Target, a histidine phosphatase family protein from Gammaproteobacteria: MTSIYLIRHGRAAASFTDDVDPGLDDLGISQAEAACSRLEDKLPLTLLTSPLRRAQETAAPLVKTTGLPLTIENRMAEIPSPGLSLEERGPWLQRIMQGRWSEQSQALQKWHSDLSDCLLNIDTDTAIFSHFVAINAAVGAAEDNDQVLLFQPDNGSITVINTDGVTLTLVSRGEVANTRVN

Starting design, a 93-residue minibinder: MEYEPPTSLDSPEARRIRRAHPGFSDRQFLEELLESYRKNYESLQSIYDQTARQLRAGGPNPRLLRIMLAYLESEKEEAISAMALLRQEIRRQ

Computed backbone of the complex, before any changes:
Amino acid sequence: MTSIYLIRHGRAAASFTDDVDPGLDDLGISQAEAACSRLEDKLPLTLLTSPLRRAQETAAPLVKTTGLPLTIENRMAEIPSPGLSLEERGPWLQRIMQGRWSEQSQALQKWHSDLSDCLLNIDTDTAIFSHFVAINAAVGAAEDNDQVLLFQPDNGSITVINTDGVTLTLVSRGEVANTRVN
Amino acid sequence: MEYEPPTSLDSPEARRIRRAHPGFSDRQFLEELLESYRKNYESLQSIYDQTARQLRAGGPNPRLLRIMLAYLESEKEEAISAMALLRQEIRRQ
Repeated sequence: MTSIYLIRHGRAAASFTDDVDPGLDDLGISQAEAACSRLEDKLPLTLLTSPLRRAQETAAPLVKTTGLPLTIENRMAEIPSPGLSLEERGPWLQRIMQGRWSEQSQALQKWHSDLSDCLLNIDTDTAIFSHFVAINAAVGAAEDNDQVLLFQPDNGSITVINTDGVTLTLVSRGEVANTRVN
Repeated sequence: MEYEPPTSLDSPEARRIRRAHPGFSDRQFLEELLESYRKNYESLQSIYDQTARQLRAGGPNPRLLRIMLAYLESEKEEAISAMALLRQEIRRQ
């Protein structure tokens, strides 16, 4: 039985860096430090990250304290919008957020399948620094639930899934984002 | 699978604009890309407002509506980040 720890990256800098791919803001750095501190009791871990800088930076405190290698896993990047302009992305998001994976395009069903395959092939306790929809896809696979969105993982939260190489089992959902509507 | 960072000048959207407008100057290219992110932000804000209205009105599936609002907020933040970086780059032109 292998434990998989899925971390949603810390809050990204809003606007004002020289980086093309912005990293974490001050709150995001604090979130990364807190998440990584919680993972220290789970060592030894393999460390995987999405290619986005904010995910890699969320792993940085743990890399620094452990010296462990950090490997980029493209299958844990955020949901793509293949073939869509930015103008088309909003209406598309509205549709997929309310949908099921089986209703999506072939490209998205492959992305979803590749993510599930990645998790099932993990054979050592692993931390994965990833994103909102990717973590939802992982939880759905563990719960046999085809909905695209199941919960709202907060920045720096840790969702825990176990695998035996055949099935995924949800242990706990990460802390949820607090959304206030009057 | 290709990821789309909000500020990448070699993103799928950036490449799409380059192909559609091969004669654009660097400034024209950046302004067109900025306009794409601005439209994206306005669309996300409109969907957010619609979703929030449904939740306040007691619409069906309120748990899903709350999850959608949280995700839309994240997408809006990425668009704001991209626009700010593009505005900064335009000023350097």

The site centres on a hydrophobic target patch that includes Leu93, Met97, Phe132 and Val133, with Leu86, Arg89, Arg54 and several loops around it. The binder lays helix 3 across this patch, supported by helix 2, helix 1 and its N-terminal loop. All structures and binding effects here, however plausible, are computed rather than measured. Each variant is compared with the template, meaning the best design so far, and all mutations are in the binder.

Ile47 to His, Arg56 to Lys and Leu69 to Met together rank lower than the start. On helix 2, His47 keeps target Gly90 but loses Pro91 and Gln94, while Lys56 lets go of the target's C-terminal Val181 and Asn182. Met69 picks up Val181, apparently too little to compensate. The template stays.

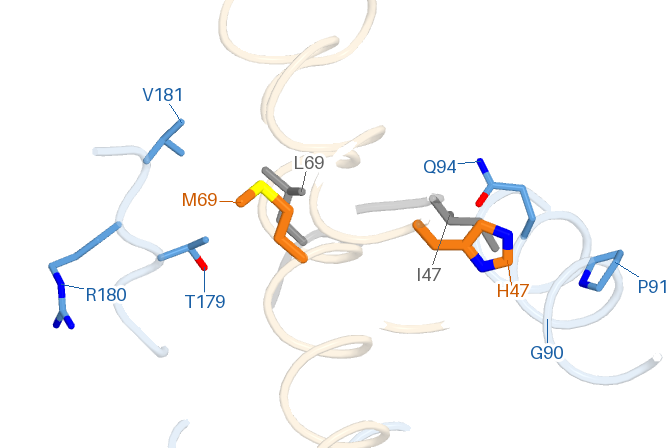
Ile47 to His and Leu69 to Met near target Gly90, Gln94, Thr179 and Val181, with old side chains gray, new ones orange and target residues blue. Dashes in these pictures mark polar contacts in a single prediction; some don't hold up in repeat predictions, and the text doesn't count them.

Glu75 to Phe is predicted to strengthen binding. This helix 3 glutamate forms a salt bridge with target Arg89 and touches Leu93. The ring gives up the bridge but lies against both residues and also reaches target Glu78, Ile79 and Val133 as the binder shifts. Filling this largely hydrophobic pocket seems worth more than the charge pair. The variant becomes the template.

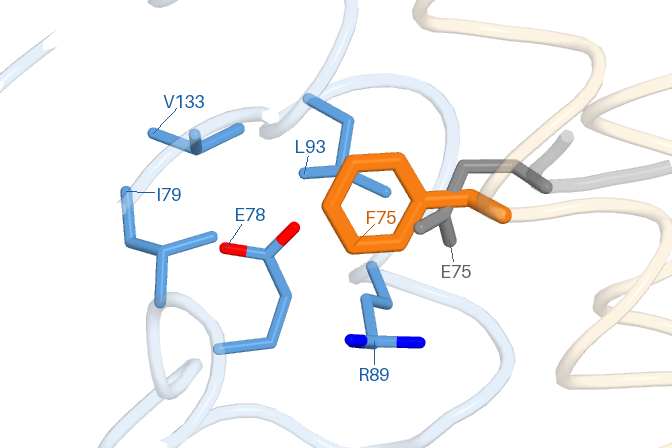
Glu75 to Phe among target Glu78, Ile79, Arg89, Leu93 and Val133.

With Phe75 to Val, the modelled interaction gets weaker. Valine retains only target Leu93, and the binder moves again. Hydrophobicity alone appears insufficient, since a short, branched side chain cannot span the pocket. Phe75 stays.

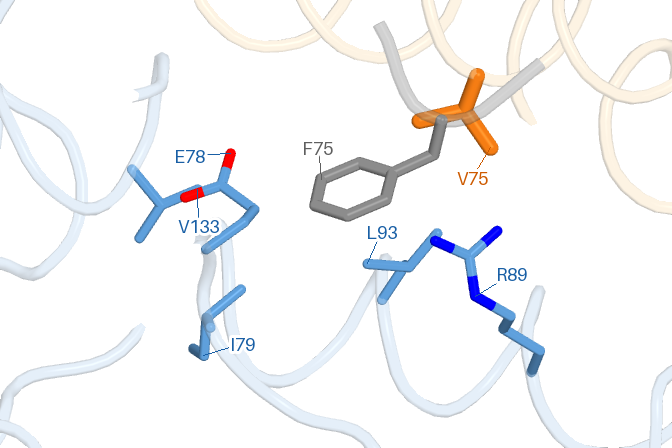
Phe75 to Val beside target Ile79, Leu93 and Val133.

Glu13 to Leu, in helix 1, leaves the ranking about level and is not kept. The hydrogen bond to the backbone of target Leu86 goes, but leucine still rests against that residue. A new bond from binder Arg16 to the backbone of target Gly83 may offset the loss.

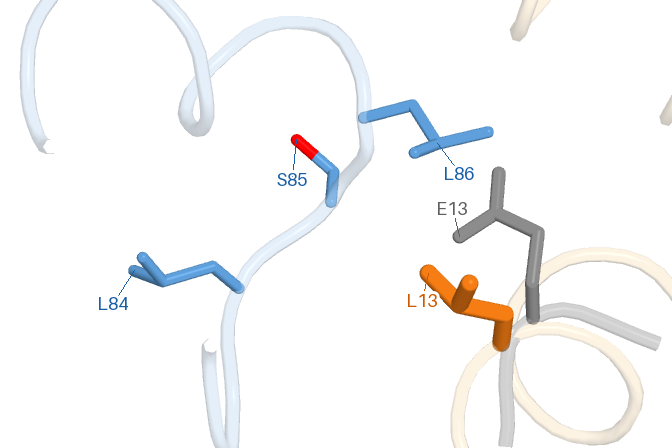
Glu13 to Leu near target Leu84, Ser85 and Leu86.

Combining Ile47 to Ser, Arg66 to Ser and Arg91 to Asn is predicted to weaken binding greatly, and the template stands. Both arginines only graze the target. Ser47 gains hydrogen bonds to target Gly90 and Gln94, but the binder shifts and loosens its hold on target Leu86. Losing the isoleucine's bulk is a plausible cause, though it is not tested alone.

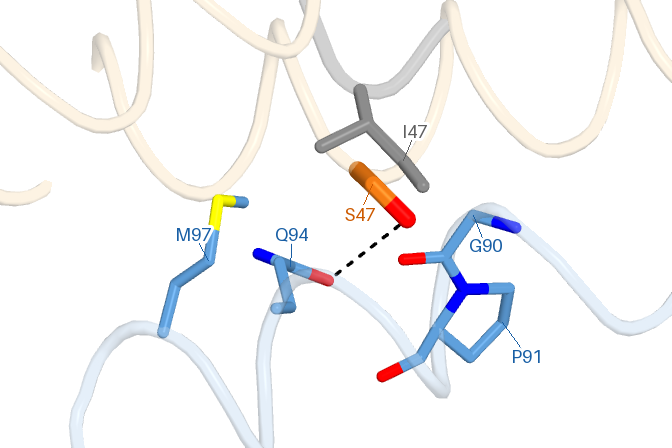
Ile47 to Ser with target Gly90, Pro91, Gln94 and Met97.

Asn40 to Tyr with Ser81 to Gln ranks higher. On helix 2, Asn40 contacts only target Leu86, whereas tyrosine also covers Arg89, Gly90 and Leu93 and hydrogen-bonds to Arg89. On helix 3, Gln81 trades the serine's bond to target Arg54 for packing around Ala12 and Pro22 and bonds to the backbone of Ala13 and Gly23. Both longer side chains reach new surface, so either could be responsible. Both are carried forward.

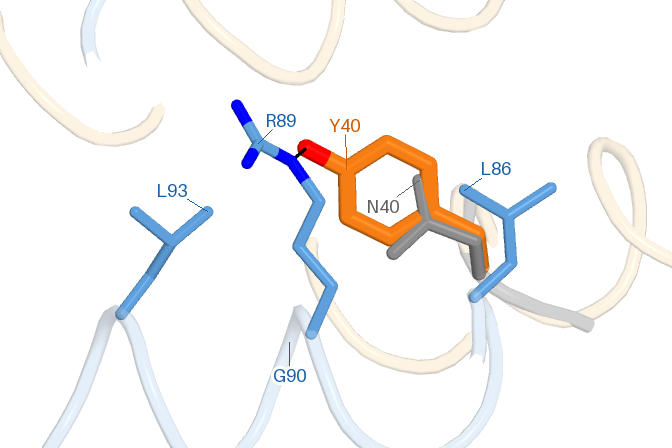
Asn40 to Tyr against target Leu86, Arg89, Gly90 and Leu93.

Leu85 to Glu makes little difference to predicted binding and is not adopted. Either side chain sits against target Pro22, suggesting that this spot late in helix 3 is exposed enough to accept a charge.

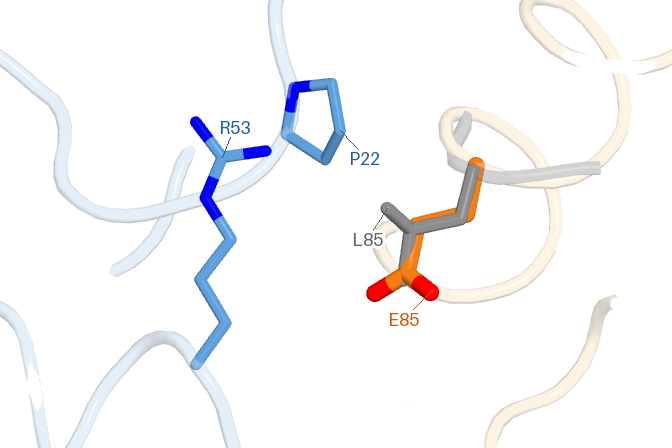
Leu85 to Glu near target Pro22 and Arg53.

Changing the binder's Glu78 to Asp ranks about the same, so the glutamate stays. The salt bridge moves from target Arg89 to Arg54, and one charge pair seems to substitute for the other.

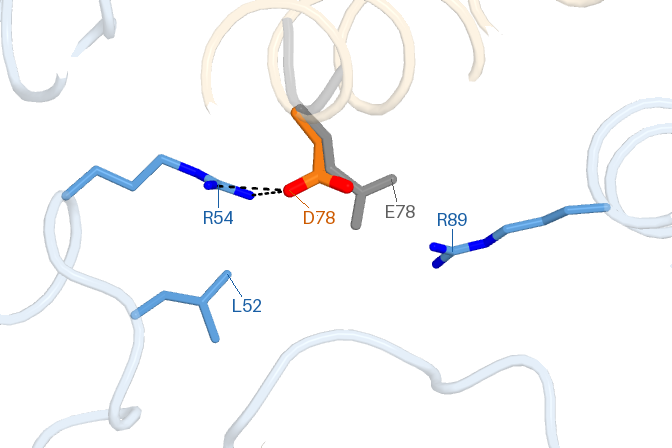
Binder Glu78 to Asp with target Leu52, Arg54 and Arg89.

Arg91 to Lys leaves the modelled interaction essentially unchanged. Both residues are positive and only brush target Asp18 from the end of helix 3, so there is probably little at stake. The template keeps arginine.

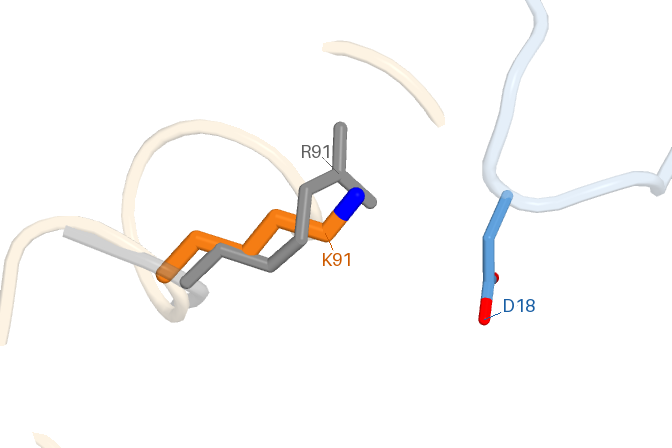
Arg91 to Lys beside target Asp18.

Tyr37 to Val, in helix 2, ranks level with the template and is set aside. Valine still meets target Leu86, so this contact does not appear to need a ring.

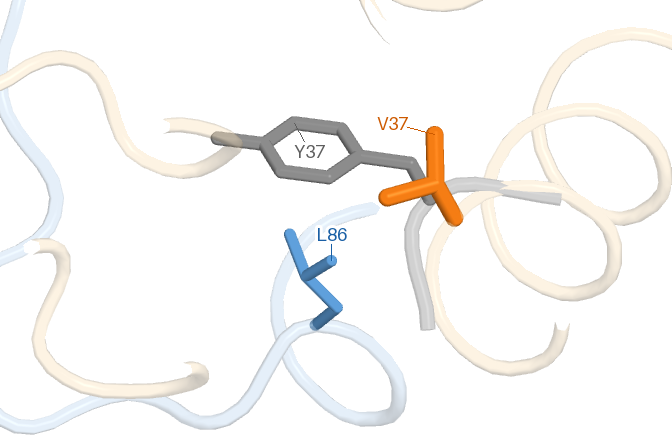
Tyr37 to Val next to target Leu86.

With Glu2 to His, Met68 to Val and Phe75 to Leu, the modelled interaction gets much weaker. His2 loses the hydrogen bond to target Asn74, Val68 keeps Met97 but misses Gln98, and Leu75 hardly reaches even Leu93. The binder shifts, drawing its Tyr40 off target Gly90 and Leu93. The vacated pocket echoes the Val75 result, although the other mutations may contribute. None is kept.

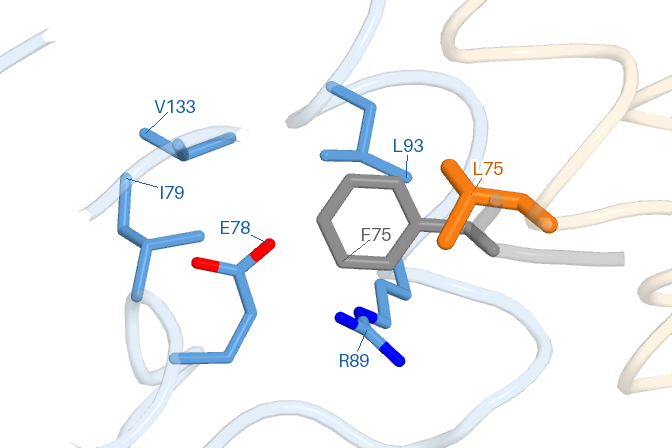
Phe75 to Leu among target Glu78, Ile79, Leu93 and Val133.

Ile67 to Gln has no clear effect on predicted binding. This helix 3 position keeps target Leu149, exchanges Phe151 for Gln152 and adds a hydrogen bond to the backbone of Leu150. The polar contact seems to repay the lost hydrophobic one, and Ile67 remains.

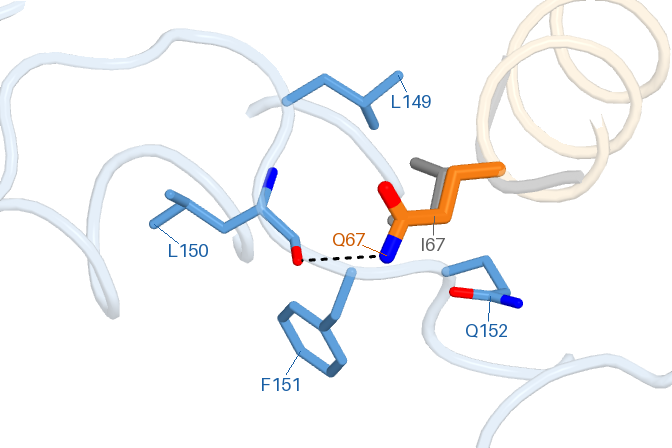
Ile67 to Gln along target Leu149, Leu150, Phe151 and Gln152.

Glu13 to Ile plus Phe75 to Ile ranks far lower and is dropped. Ile13 loses the backbone bond to target Leu86, Ile75 holds only target Leu93, and the binder repositions. Since leucine at 13 loses the same bond harmlessly, suspicion falls mainly on the missing ring at 75.

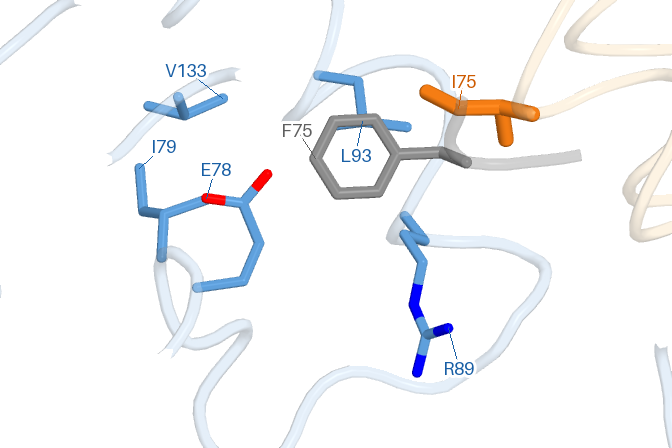
Phe75 to Ile with target Ile79, Arg89, Leu93 and Val133.

Met1 to Val barely moves the ranking, and methionine stays. It lies on target Pro80 and Pro82, while valine just skims Pro80, so this terminal contact probably contributes little.

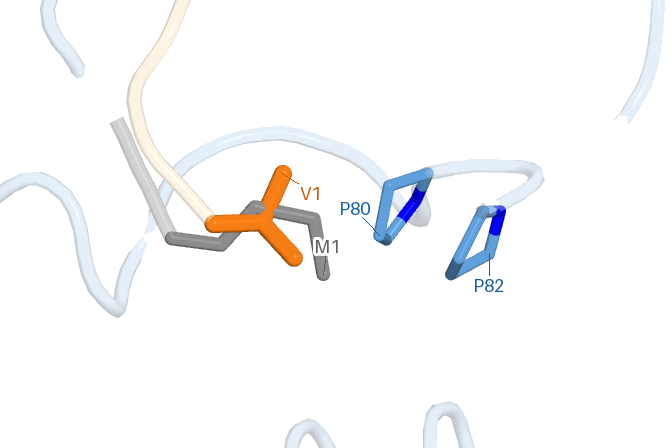
Met1 to Val near target Pro80 and Pro82.

Met1 to Glu, Tyr40 to Ser and Glu77 to Lys are together predicted to weaken binding sharply. Ser40 holds target Leu86 but cannot cover Arg89, Gly90 or Leu93. Glu1 leaves the target prolines, Lys77 loses target Ala12, and the binder shifts. Removing the tyrosine is a likely cost, and a lysine near target Arg54 may be another, but the effects cannot be separated. The template is unchanged.

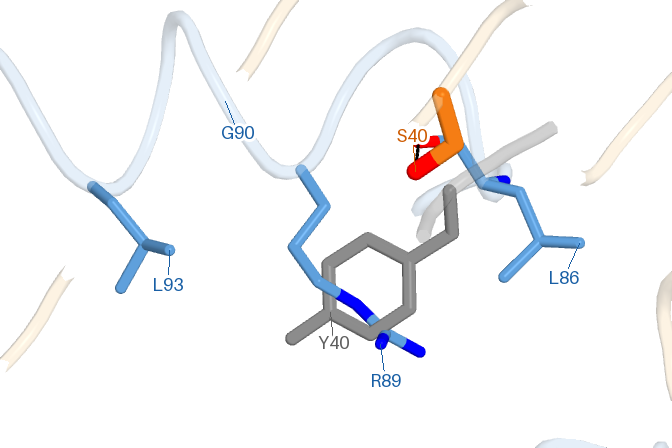
Tyr40 to Ser beside target Leu86, Arg89, Gly90 and Leu93.

The variant with Leu55 to Phe, Ala70 to Ile and Leu85 to Val ranks lower and is not taken forward. Phe55 touches target Val181 just as leucine does. Ile70 gives up target Phe132 for Ala177, Asn178 and Thr179, and Val85 moves from target Pro22 to Phe16. With gains as well as losses, the contacts do not clearly explain the drop.

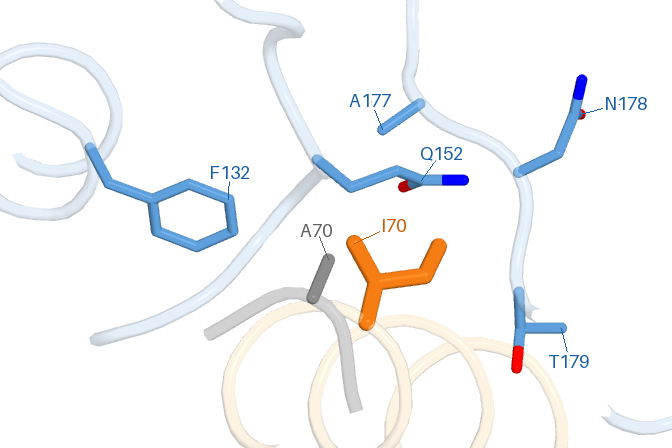
Ala70 to Ile with target Phe132, Gln152, Ala177, Asn178 and Thr179.

Tyr71 to Asp with Leu85 to Glu ranks about the same, leaving the template in place. That is surprising, because Asp71 loses target Leu93 and Val133 and puts a negative charge near the target's Glu78. It does retain target Met97, Phe132 and Leu149, and Glu85 stays on Pro22. New packing elsewhere, such as binder Ile67 on target Phe132, may compensate, but the contacts give no firm explanation.

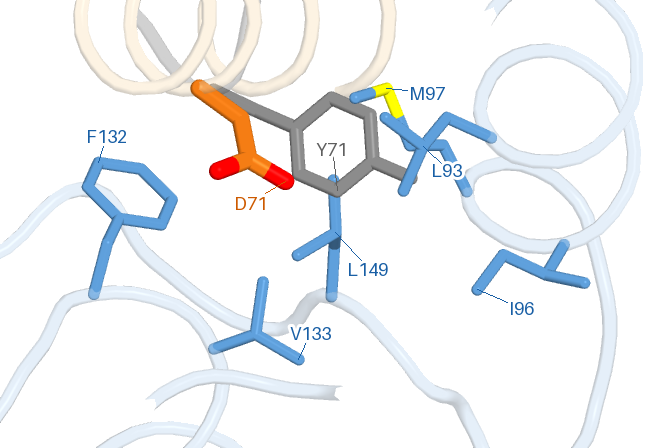
Tyr71 to Asp among target Leu93, Met97, Phe132, Val133 and Leu149.

With Glu4 to Tyr, Ala70 to Lys and Leu85 to Glu, the modelled interaction gets stronger, and all three are kept. Lys70, on helix 3, preserves the alanine's contacts with target Phe132 and Gln152, extends to Ala177 and Thr179, and hydrogen-bonds to the backbone of Asn178. Unlike isoleucine, the flexible lysine reaches this loop without leaving Phe132. Position 4 has no lasting target contact before or after, and Glu85, still on target Pro22, is neutral alone. Lys70 is therefore the likeliest contributor, though no variant isolates it.

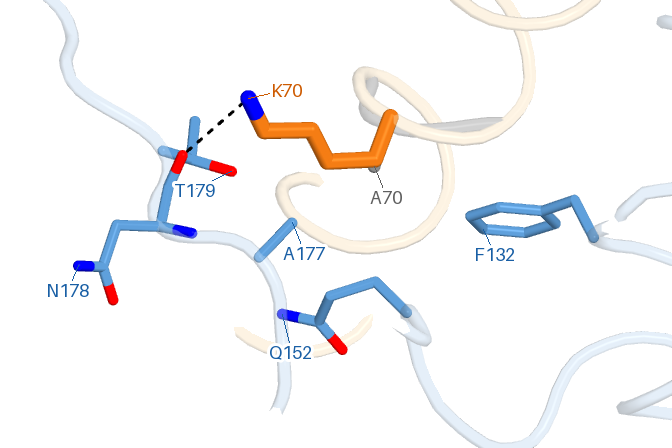
Ala70 to Lys with target Phe132, Gln152, Ala177, Asn178 and Thr179.

The best design overall carries Tyr4, Tyr40, Lys70, Phe75, Gln81 and Glu85. It ranks far higher than the start, and its interface is predicted with confidence.

Final sequence: MEYYPPTSLDSPEARRIRRAHPGFSDRQFLEELLESYRKYYESLQSIYDQTARQLRAGGPNPRLLRIMLKYLESFKEEAIQAMAELRQEIRRQ

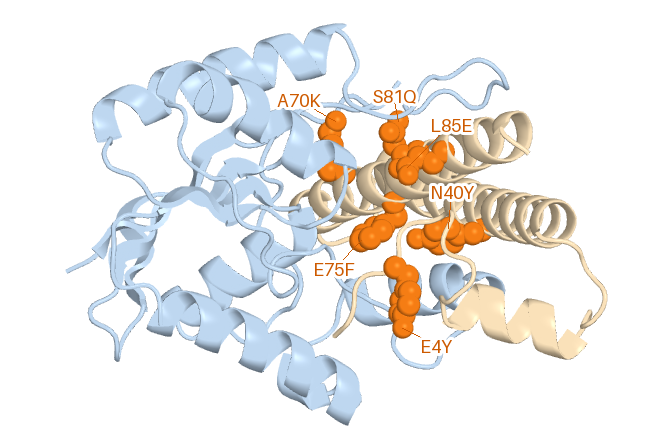
The whole final complex, with the target pale blue, the binder pale orange and side chains that differ from the start as orange spheres.

Against this target, the predictions most clearly favor phenylalanine at binder position 75, filling the pocket formed by target Glu78, Ile79, Leu93 and Val133. On evidence from combined mutations, they also favor tyrosine at 40 across target Leu86 to Leu93, glutamine at 81 bonding to the backbone of target Ala13 and Gly23, and lysine at 70 reaching from target Phe132 to Asn178. Ile47 and Glu77 look worth preserving.

Binder positions 1, 13, 37, 67, 78, 85 and 91 each tolerate the single substitution tried, and even the well-packed Tyr71 appears replaceable. What the predictions disfavor is a branched aliphatic residue at 75 and, less certainly, serine at 40, a polar residue at 47, isoleucine at 70 or lysine at 77.